# Side-chain swaps in a minibinder against a Frankia ricin B lectin domain

The target was a ricin B lectin domain-containing protein from a Frankia species, and the sequence used may be just one domain of it.

Target sequence: MVNYVTGECLDSNGDGKIYTMDCNGGSYQVWRTSGSGTVVLTDAGTGLCLDSDGAGSAYTRTCNSGSTQQWRVSTQSDASKMFVNVASGRCLSTNATSYVFAGICISGGGGTYERWW

The 92-residue minibinder began as: SQEAKDIAFAAKKLPIIQRLMKKHGMPFDTGKFHELAEKLTKKENIEALRELGYDADDSLNEEVFRGDLFRIMEAFRPTIERLVALERKANQ

Folding the sequences together gives this model.
């Protein structure tokens, strides 16, 4: 998963931390999707699932089938994707410092930090 | 259209941004937009963040909140710059 604005890849580690960094082709940057329209995102390197809380902190955790680990995929007209957390309604986002969080979804914002490839 | 959606979102936020720039002694100028964003991400400016529409509750995460402000300001910077240029021409 590559961020639309930064060009950095979503990465995670065995401690459940999530961030973006330079794309390296490694398994910690390979995210498996399961489902259709609403998905679970699993890091291939750790086996952990993308998760978030109601305050917008994002991390990976042991997969649990809960709505905090379910993400609604919204495909944009240019084929980039937004990932809306089912529990919170927040969008998977980054910023200029490689920090990853679930932020407010910015409708209509072209080139925003919540779009991914 | 995506530009129309961007303009509508910016028009909703723009009066708040202008008021905050005036409150902090900044003339309305898109070159000052980053200065406002950085000024507002300091903890002493939480009240200004609330005026921008980020109401705090017991679940407020300051780092997420600052990230959202940054994303809003960067996402709509080109649209806001265009609106400012049009306003200047209309006032000639």
């Amino acid at each position: 998963m590559v961020n639309y604005v930064t060009g950095e890849c979503l990465d995670s580690n065995g401690d459940g931390k999530i961030y973006t960094m330079d794309c390296n082709g490694g398994s910690y940057q390979v995210w498996r999707t399961s489902g259709s329209g609403t998905v679970v995102l699993t890091d291939a390197g750790t086996g952990l699932c993308l998760d978030s809380d109601g305050a917008g902190s994002a991390y990976t955790r042991t997969c649990n089938s809960g709505s905090t680990q379910q993400w609604r995929v919204s495909t944009q007209s240019d084929a980039s994707k937004m990932f809306v957390n089912v529990a919170s309604g927040r969008c998977l986002s980054t910023n200029a410092t490689s920090y990853v969080f679930a932020g407010i979804c910015i409708s209509g914002g072209g080139g925003t930090y919540e779009r991914w490839w | 259209s995506q530009e129309a959606k961007d303009i509508a979102f910016a028009a909703k936020k723009l009066p708040i941004i202008q008021r905050l720039m005036k409150k902090h002694g900044m003339p309305f100028d898109t070159g000052k937009f980053h200065e406002l964003a950085e000024k507002l991400t300091k903890k002493e400016n939480i009240e200004a963040l609330r005026e921008l529409g980020y109401d705090a509750d017991d679940s407020l995460n300051e780092e997420v909140f600052r990230g959202d402000l940054f994303r809003i300001m960067e996402a709509f910077r080109p649209t806001i710059e265009r609106l400012v240029a049009l306003e200047r021409k209309a006032n000639q």

The site combined strand residues of the target, including Ser57, Arg90, Tyr99 and Phe101, with loop residues running mainly from Ile104 to Glu114. All structures here were modeled, so every effect on binding is a prediction. Each mutant was made from, and compared with, the best design so far, called the template. The first template had no reliable placement on the target.

## D68E

The first swap lengthened the binder's Asp68, in helix 4, which had no assignable contacts. Following D68E, the complex was predicted to be less stable. The mutant could not be placed reliably either, leaving no structural explanation.

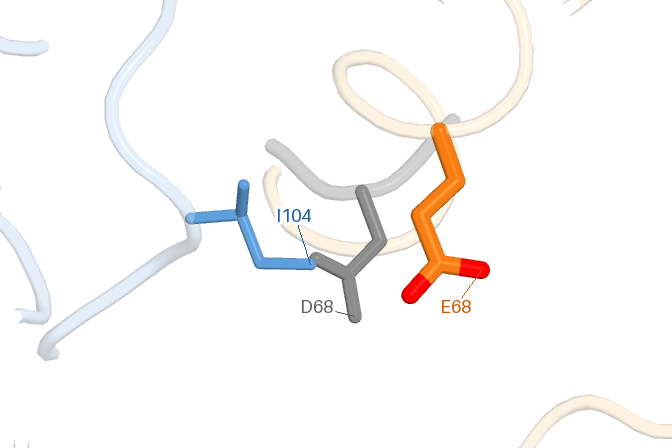
D68E near the target's Ile104, with the old side chain gray, the new one orange and target residues blue. Each close-up shows one of several predicted models, with close polar atoms joined by dashes; the text counts only contacts that most of the models share.

## F70E

The binder's Phe70, also in helix 4 and without known partners, became glutamate. The target was expected to be bound worse than by the template. Trading an aromatic ring for a charge may have removed useful nonpolar surface, but the docking remained uncertain.

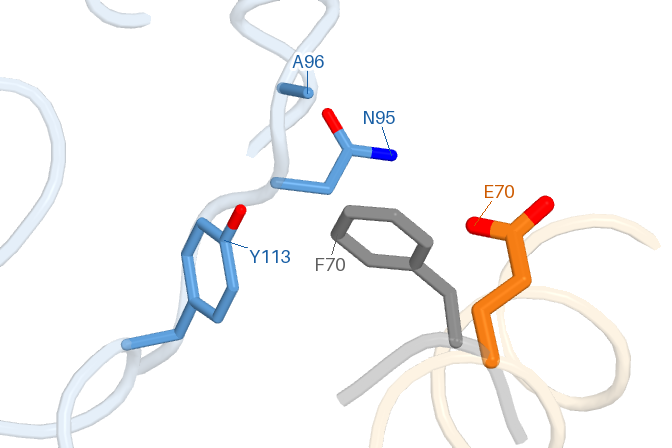
F70E with the target's Asn95, Ala96 and Tyr113.

## R71E

This swap reversed the charge of the binder's Arg71 in helix 4, whose contacts were likewise undefined. The mutant was computed to have reduced affinity. No dependable pose emerged to show why.

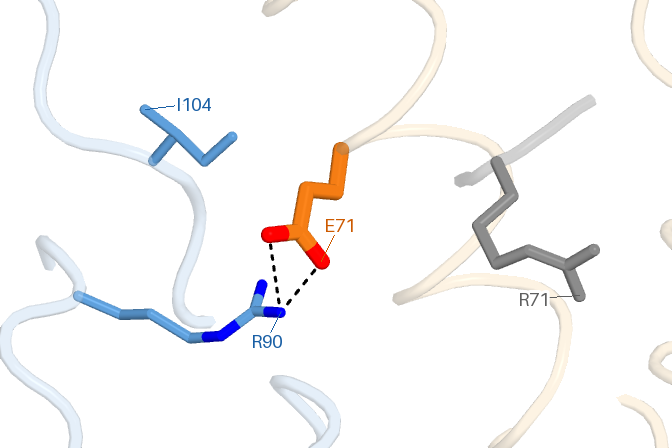
R71E with the target's Arg90 and Ile104.

## R50Q

In helix 3, the binder's Arg50, with no established partner, became neutral glutamine. The predicted hold on the target was looser than the template's. With both placements unresolved, contacts could not explain it.

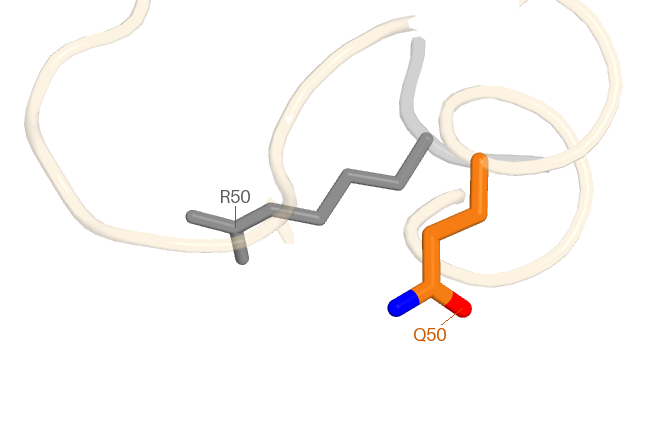
Close-up of R50Q in the binder.

## D29S

The binder's Asp29, a loop residue with no assignable contacts, became a small, uncharged serine. D29S gave a far better predicted binder and became the template.

The binder now had a defined pose, yet Ser29 made no consistent contact with the target. The benefit was presumably indirect, perhaps through the loop's shape or the loss of a negative charge.

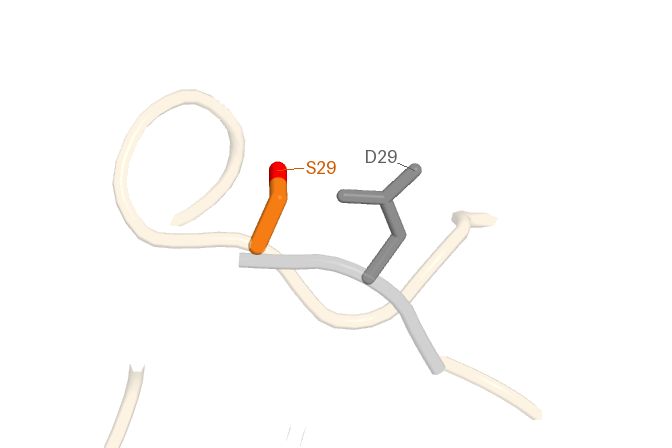
Close-up of D29S in the binder.

## H34W

The binder's His34, in helix 2, had no lasting contact with the target and was enlarged to tryptophan. The bottom line was much poorer predicted binding. The pose became uncertain, which the contacts did not explain, though the bulky indole may have disturbed the binder's own packing.

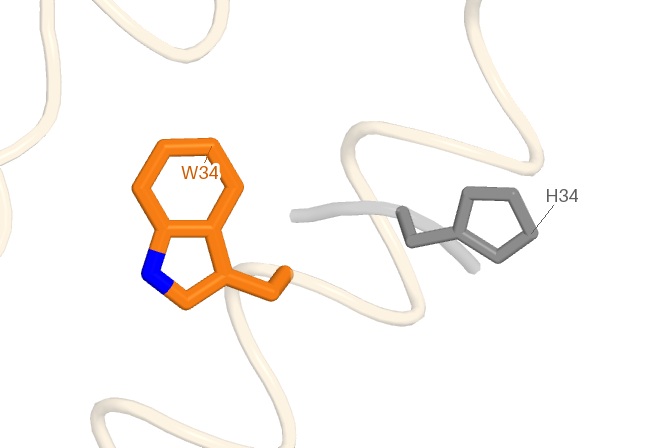
Close-up of H34W in the binder.

## N61T

The binder's Asn61, in a loop, hydrogen-bonded to the target's Ser57. Following N61T, the modeled complex was far less stable and lost its defined arrangement. Threonine can also hydrogen-bond, but it is shorter and branches close to the backbone, so it may have missed the serine or strained the loop.

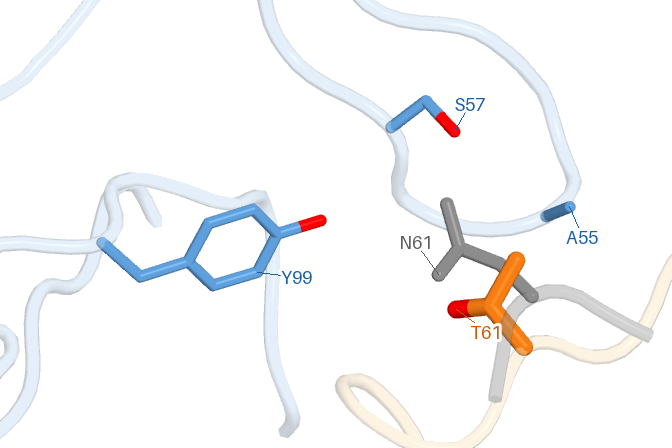
N61T with the target's Ala55, Ser57 and Tyr99.

## G67L

The binder's Gly67, in helix 4, only grazed the target's Phe101. With leucine there, the target was predicted to be bound far worse than by the template. No reliable pose remained. The glycine probably let the helix lie close to the target, leaving too little room for leucine.

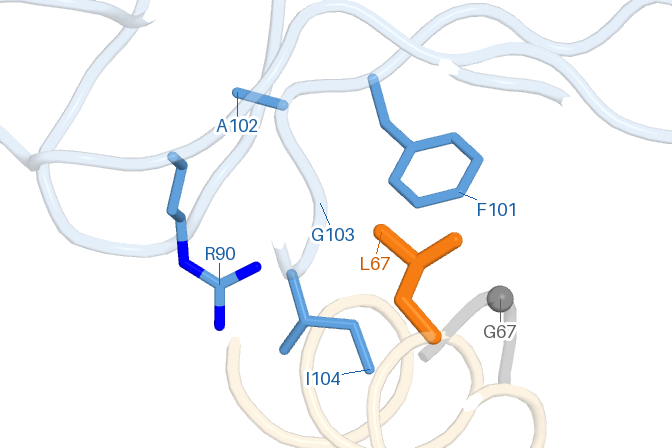
G67L with the target's Arg90, Phe101, Ala102, Gly103 and Ile104.

## A75T

The binder's Ala75, in helix 4, rested against the target's Ile106 and shared a main-chain hydrogen bond with its Gly110. A75T sharply reduced the computed affinity, and the placement became doubtful. A backbone bond requires close approach, which a larger side chain probably hindered; threonine also suits helices less well than alanine.

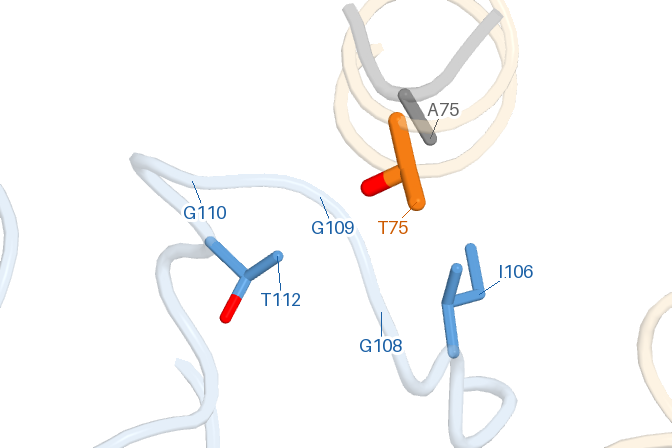
A75T with the target's Ile106, Gly108, Gly109, Gly110 and Thr112.

## V64E

The binder's Val64, in helix 4, lay against the target's Gly56 and Phe101. Judged against the template, the glutamate mutant's predicted hold was far looser. It had no settled pose, plausibly because a carboxylate is costly to bury against an aromatic ring and a glycine.

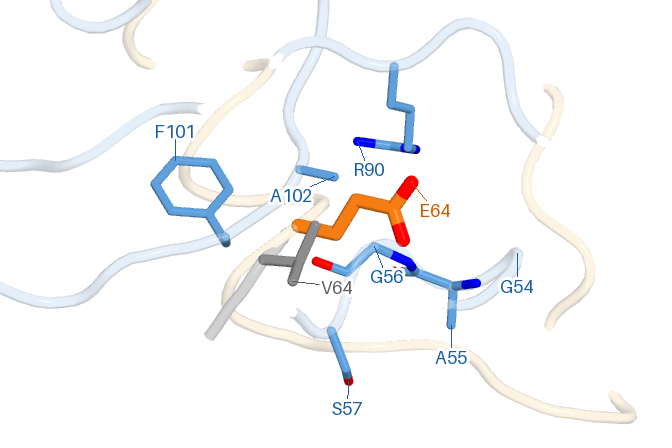
V64E with target residues including Gly56, Ser57, Arg90 and Phe101.

## R71Y

The binder's Arg71 now formed a salt bridge with the target's Glu114 and hydrogen-bonded to the backbone of its Ile106, Gly108, Gly110 and Gly111. It also packed along that loop, including Ile104 and Thr112. R71Y made a far worse binder in the prediction.

The mutant could not be positioned with confidence. Like the earlier glutamate, tyrosine lacks arginine's positive charge and its spread of hydrogen-bond donors, so it probably could not engage the loop in the same way.

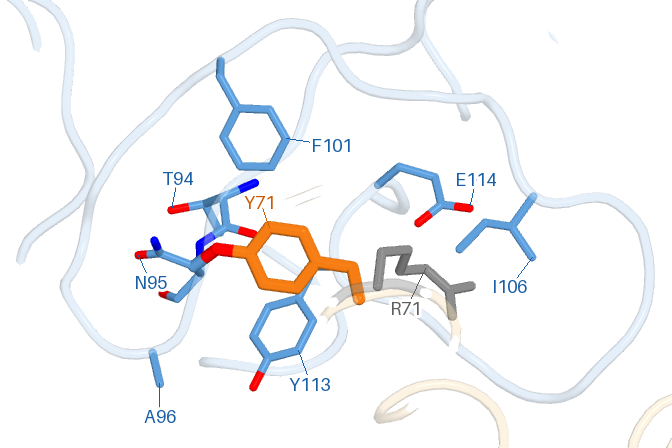
R71Y with target residues including Phe101, Ile106, Tyr113 and Glu114.

## E74R

The binder's Glu74, in helix 4, made a backbone-to-backbone hydrogen bond with the target's Gly110. With arginine substituted, the result was much poorer modeled binding and an indeterminate pose. Arginine could in principle keep that bond, so the contact alone did not explain the loss. A positive charge about one turn from the binder's Arg71 may have been unfavorable.

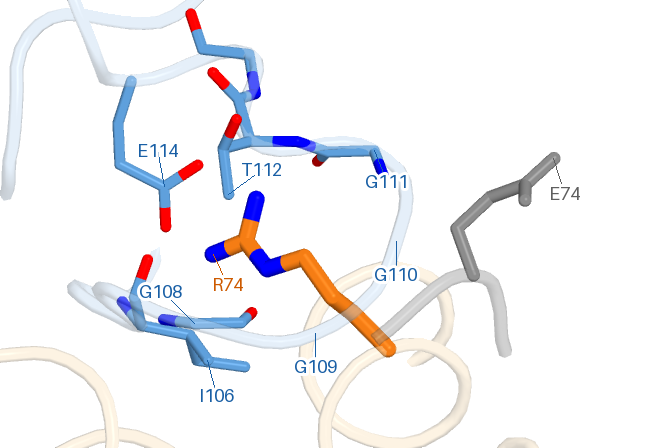
E74R with target residues including Gly110, Thr112, Tyr113 and Glu114.

## D68Y

In this template, the binder's Asp68 formed a salt bridge with the target's Arg90, and both touched its Ile104 and hydrogen-bonded to that residue's backbone. Following D68Y, the complex was computed to be far less stable, with no trustworthy pose.

Tyrosine removed the charge and added bulk. Glutamate had kept the charge and also lost ground, albeit on the starting design, which suggested that aspartate's short reach mattered too.

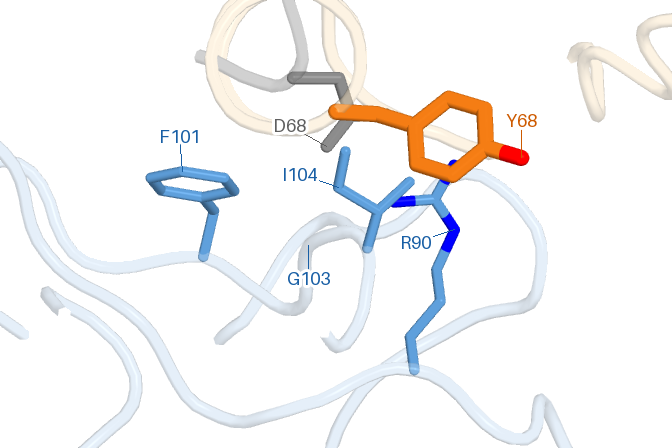
D68Y with the target's Arg90, Phe101, Gly103 and Ile104.

## E63Q

The binder's Glu63, in helix 4, leaned on the target's Tyr99. With glutamine in its place, the target was expected to be bound far worse than by the template, and the docking became unclear. The two side chains are nearly the same shape, so packing did not account for this. The charge may have mattered, perhaps within the binder itself.

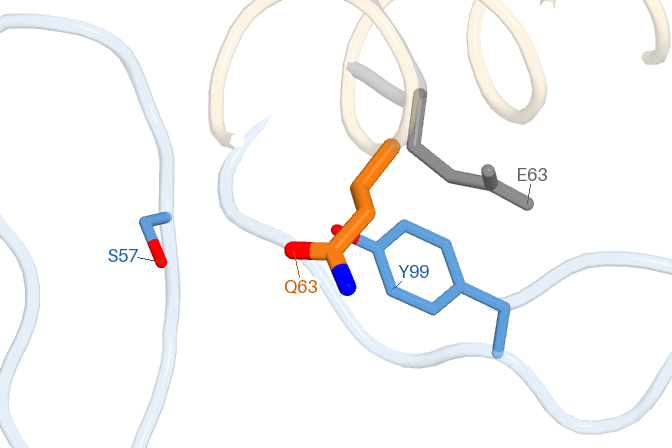
E63Q with the target's Ser57 and Tyr99.

## K13L

The binder's Lys13, in helix 1, made no persistent target contact and was swapped for leucine. K13L greatly enhanced the predicted affinity and joined D29S in the template.

Leu13 made no regular contact either, but the interface shifted. The binder's Asp6 left the target's Ile106 and Ser107 to pack on Gly108 and hydrogen-bond to the Gly109 backbone. The binder's Tyr54 gained contact with the target's Ile104, while its Gln2 let go of the target's Ser107. Leucine may have steadied helix 1 within the binder and so adjusted the fit.

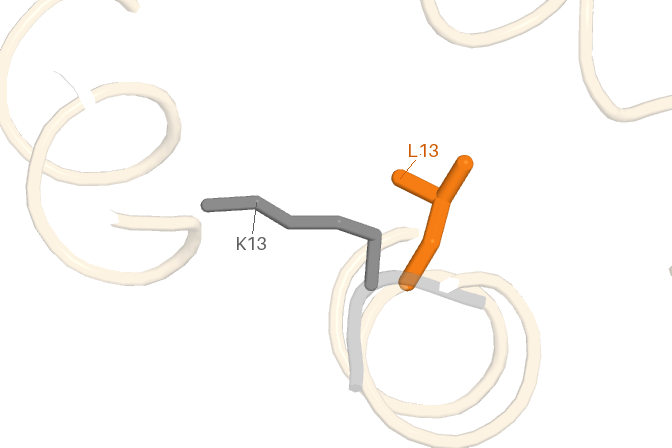
Close-up of K13L in the binder.

## A75M

The binder's Ala75 now touched the target's Ile106 and Thr112, and retained its backbone bond to Gly110. With methionine there, the modeled hold was far looser than the template's.

Met75 kept the same partners, so no lost contact explained the result. Since both branched threonine and flexible methionine fared badly, size seemed the likeliest common problem.

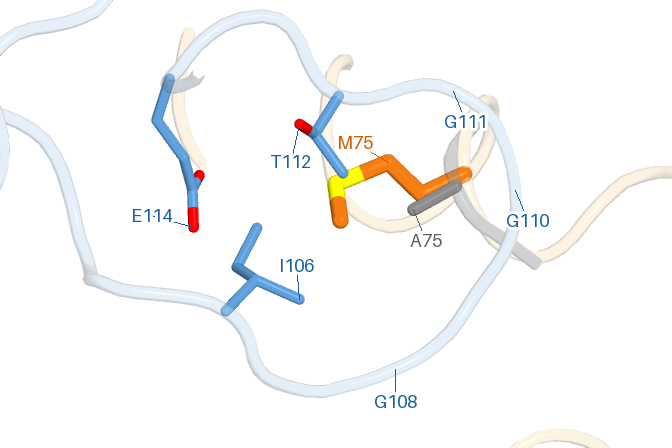
A75M with target residues including Ile106, Gly110 and Thr112.

## R71Y revisited

Here the binder's Arg71 packed against the target's Ser93, Phe101, Gly103, Ile106 and Tyr113, hydrogen-bonded to its Ile104 backbone and kept the salt bridge with Glu114. The tyrosine mutant was predicted to be a far worse binder.

Tyr71 retained only the packing with the target's Phe101 and Tyr113. Elsewhere, the binder's Asp68 lost the target's Gly103, and its Phe70 lost Ala96 and Tyr113. New hydrogen bonds joined the binder's Asn61 to the target's Ala55 backbone and its Glu63 to Tyr99, while its Ile72 met the target's Ile104. These gains apparently could not replace arginine's polar anchoring.

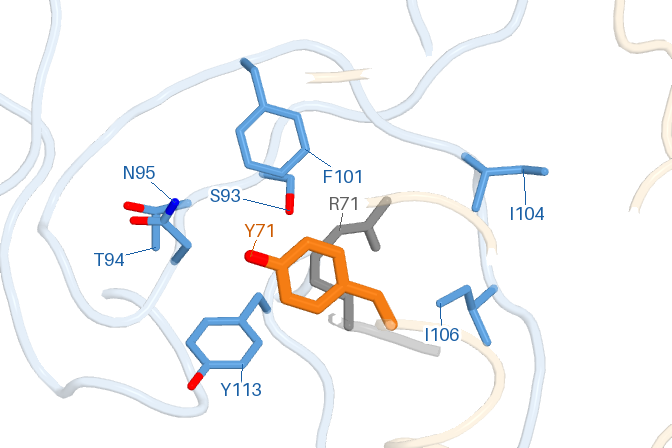
R71Y with target residues including Ser93, Phe101, Ile104, Ile106 and Tyr113.

## The resulting design

The best design overall was D29S+K13L, predicted to bind far better than the start and with a confidently modeled interface.

Final sequence: SQEAKDIAFAAKLLPIIQRLMKKHGMPFSTGKFHELAEKLTKKENIEALRELGYDADDSLNEEVFRGDLFRIMEAFRPTIERLVALERKANQ

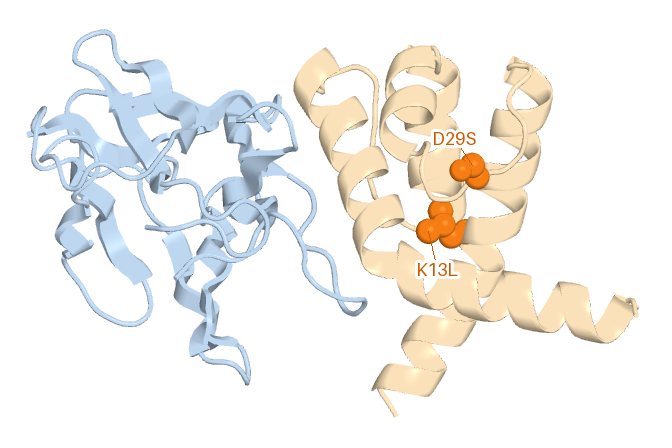
The final complex, with the target pale blue, the binder pale orange and the D29S+K13L side chains as orange spheres.

## What this target wants from a binder

The predictions favored an interface carried by the binder's helix 4, with complementary charges at its center: a short aspartate at 68 for the target's Arg90 and Ile104 backbone, and arginine at 71 for its Glu114 and loop backbone. Around these, they favored compact, nonpolar Val64 against the target's Phe101, and minimal side chains at Gly67 and Ala75, where the surfaces appeared to come close. The binder's Asn61 suited the target's Ser57. Glutamate was preferred at 63 and 74, both beside target tyrosines in the final model, though the reasons were unclear.

The binder's Phe70 covered the target's Ala96 and Tyr113, but was swapped only before a pose existed. Its Asp6, Leu49, Tyr54, Ile72 and Phe76 lined the target's Ile104–Gly109 stretch and went untested.

The models argued against adding bulk at binder positions 67, 68 and 75, putting a charge at 64, or losing the charges at 63, 68, 71 and 74. Both predicted gains, Ser29 and Leu13, removed a charge from a position that ended up without steady target contact. Such positions were worth exploring, although H34W showed that they could be sensitive too.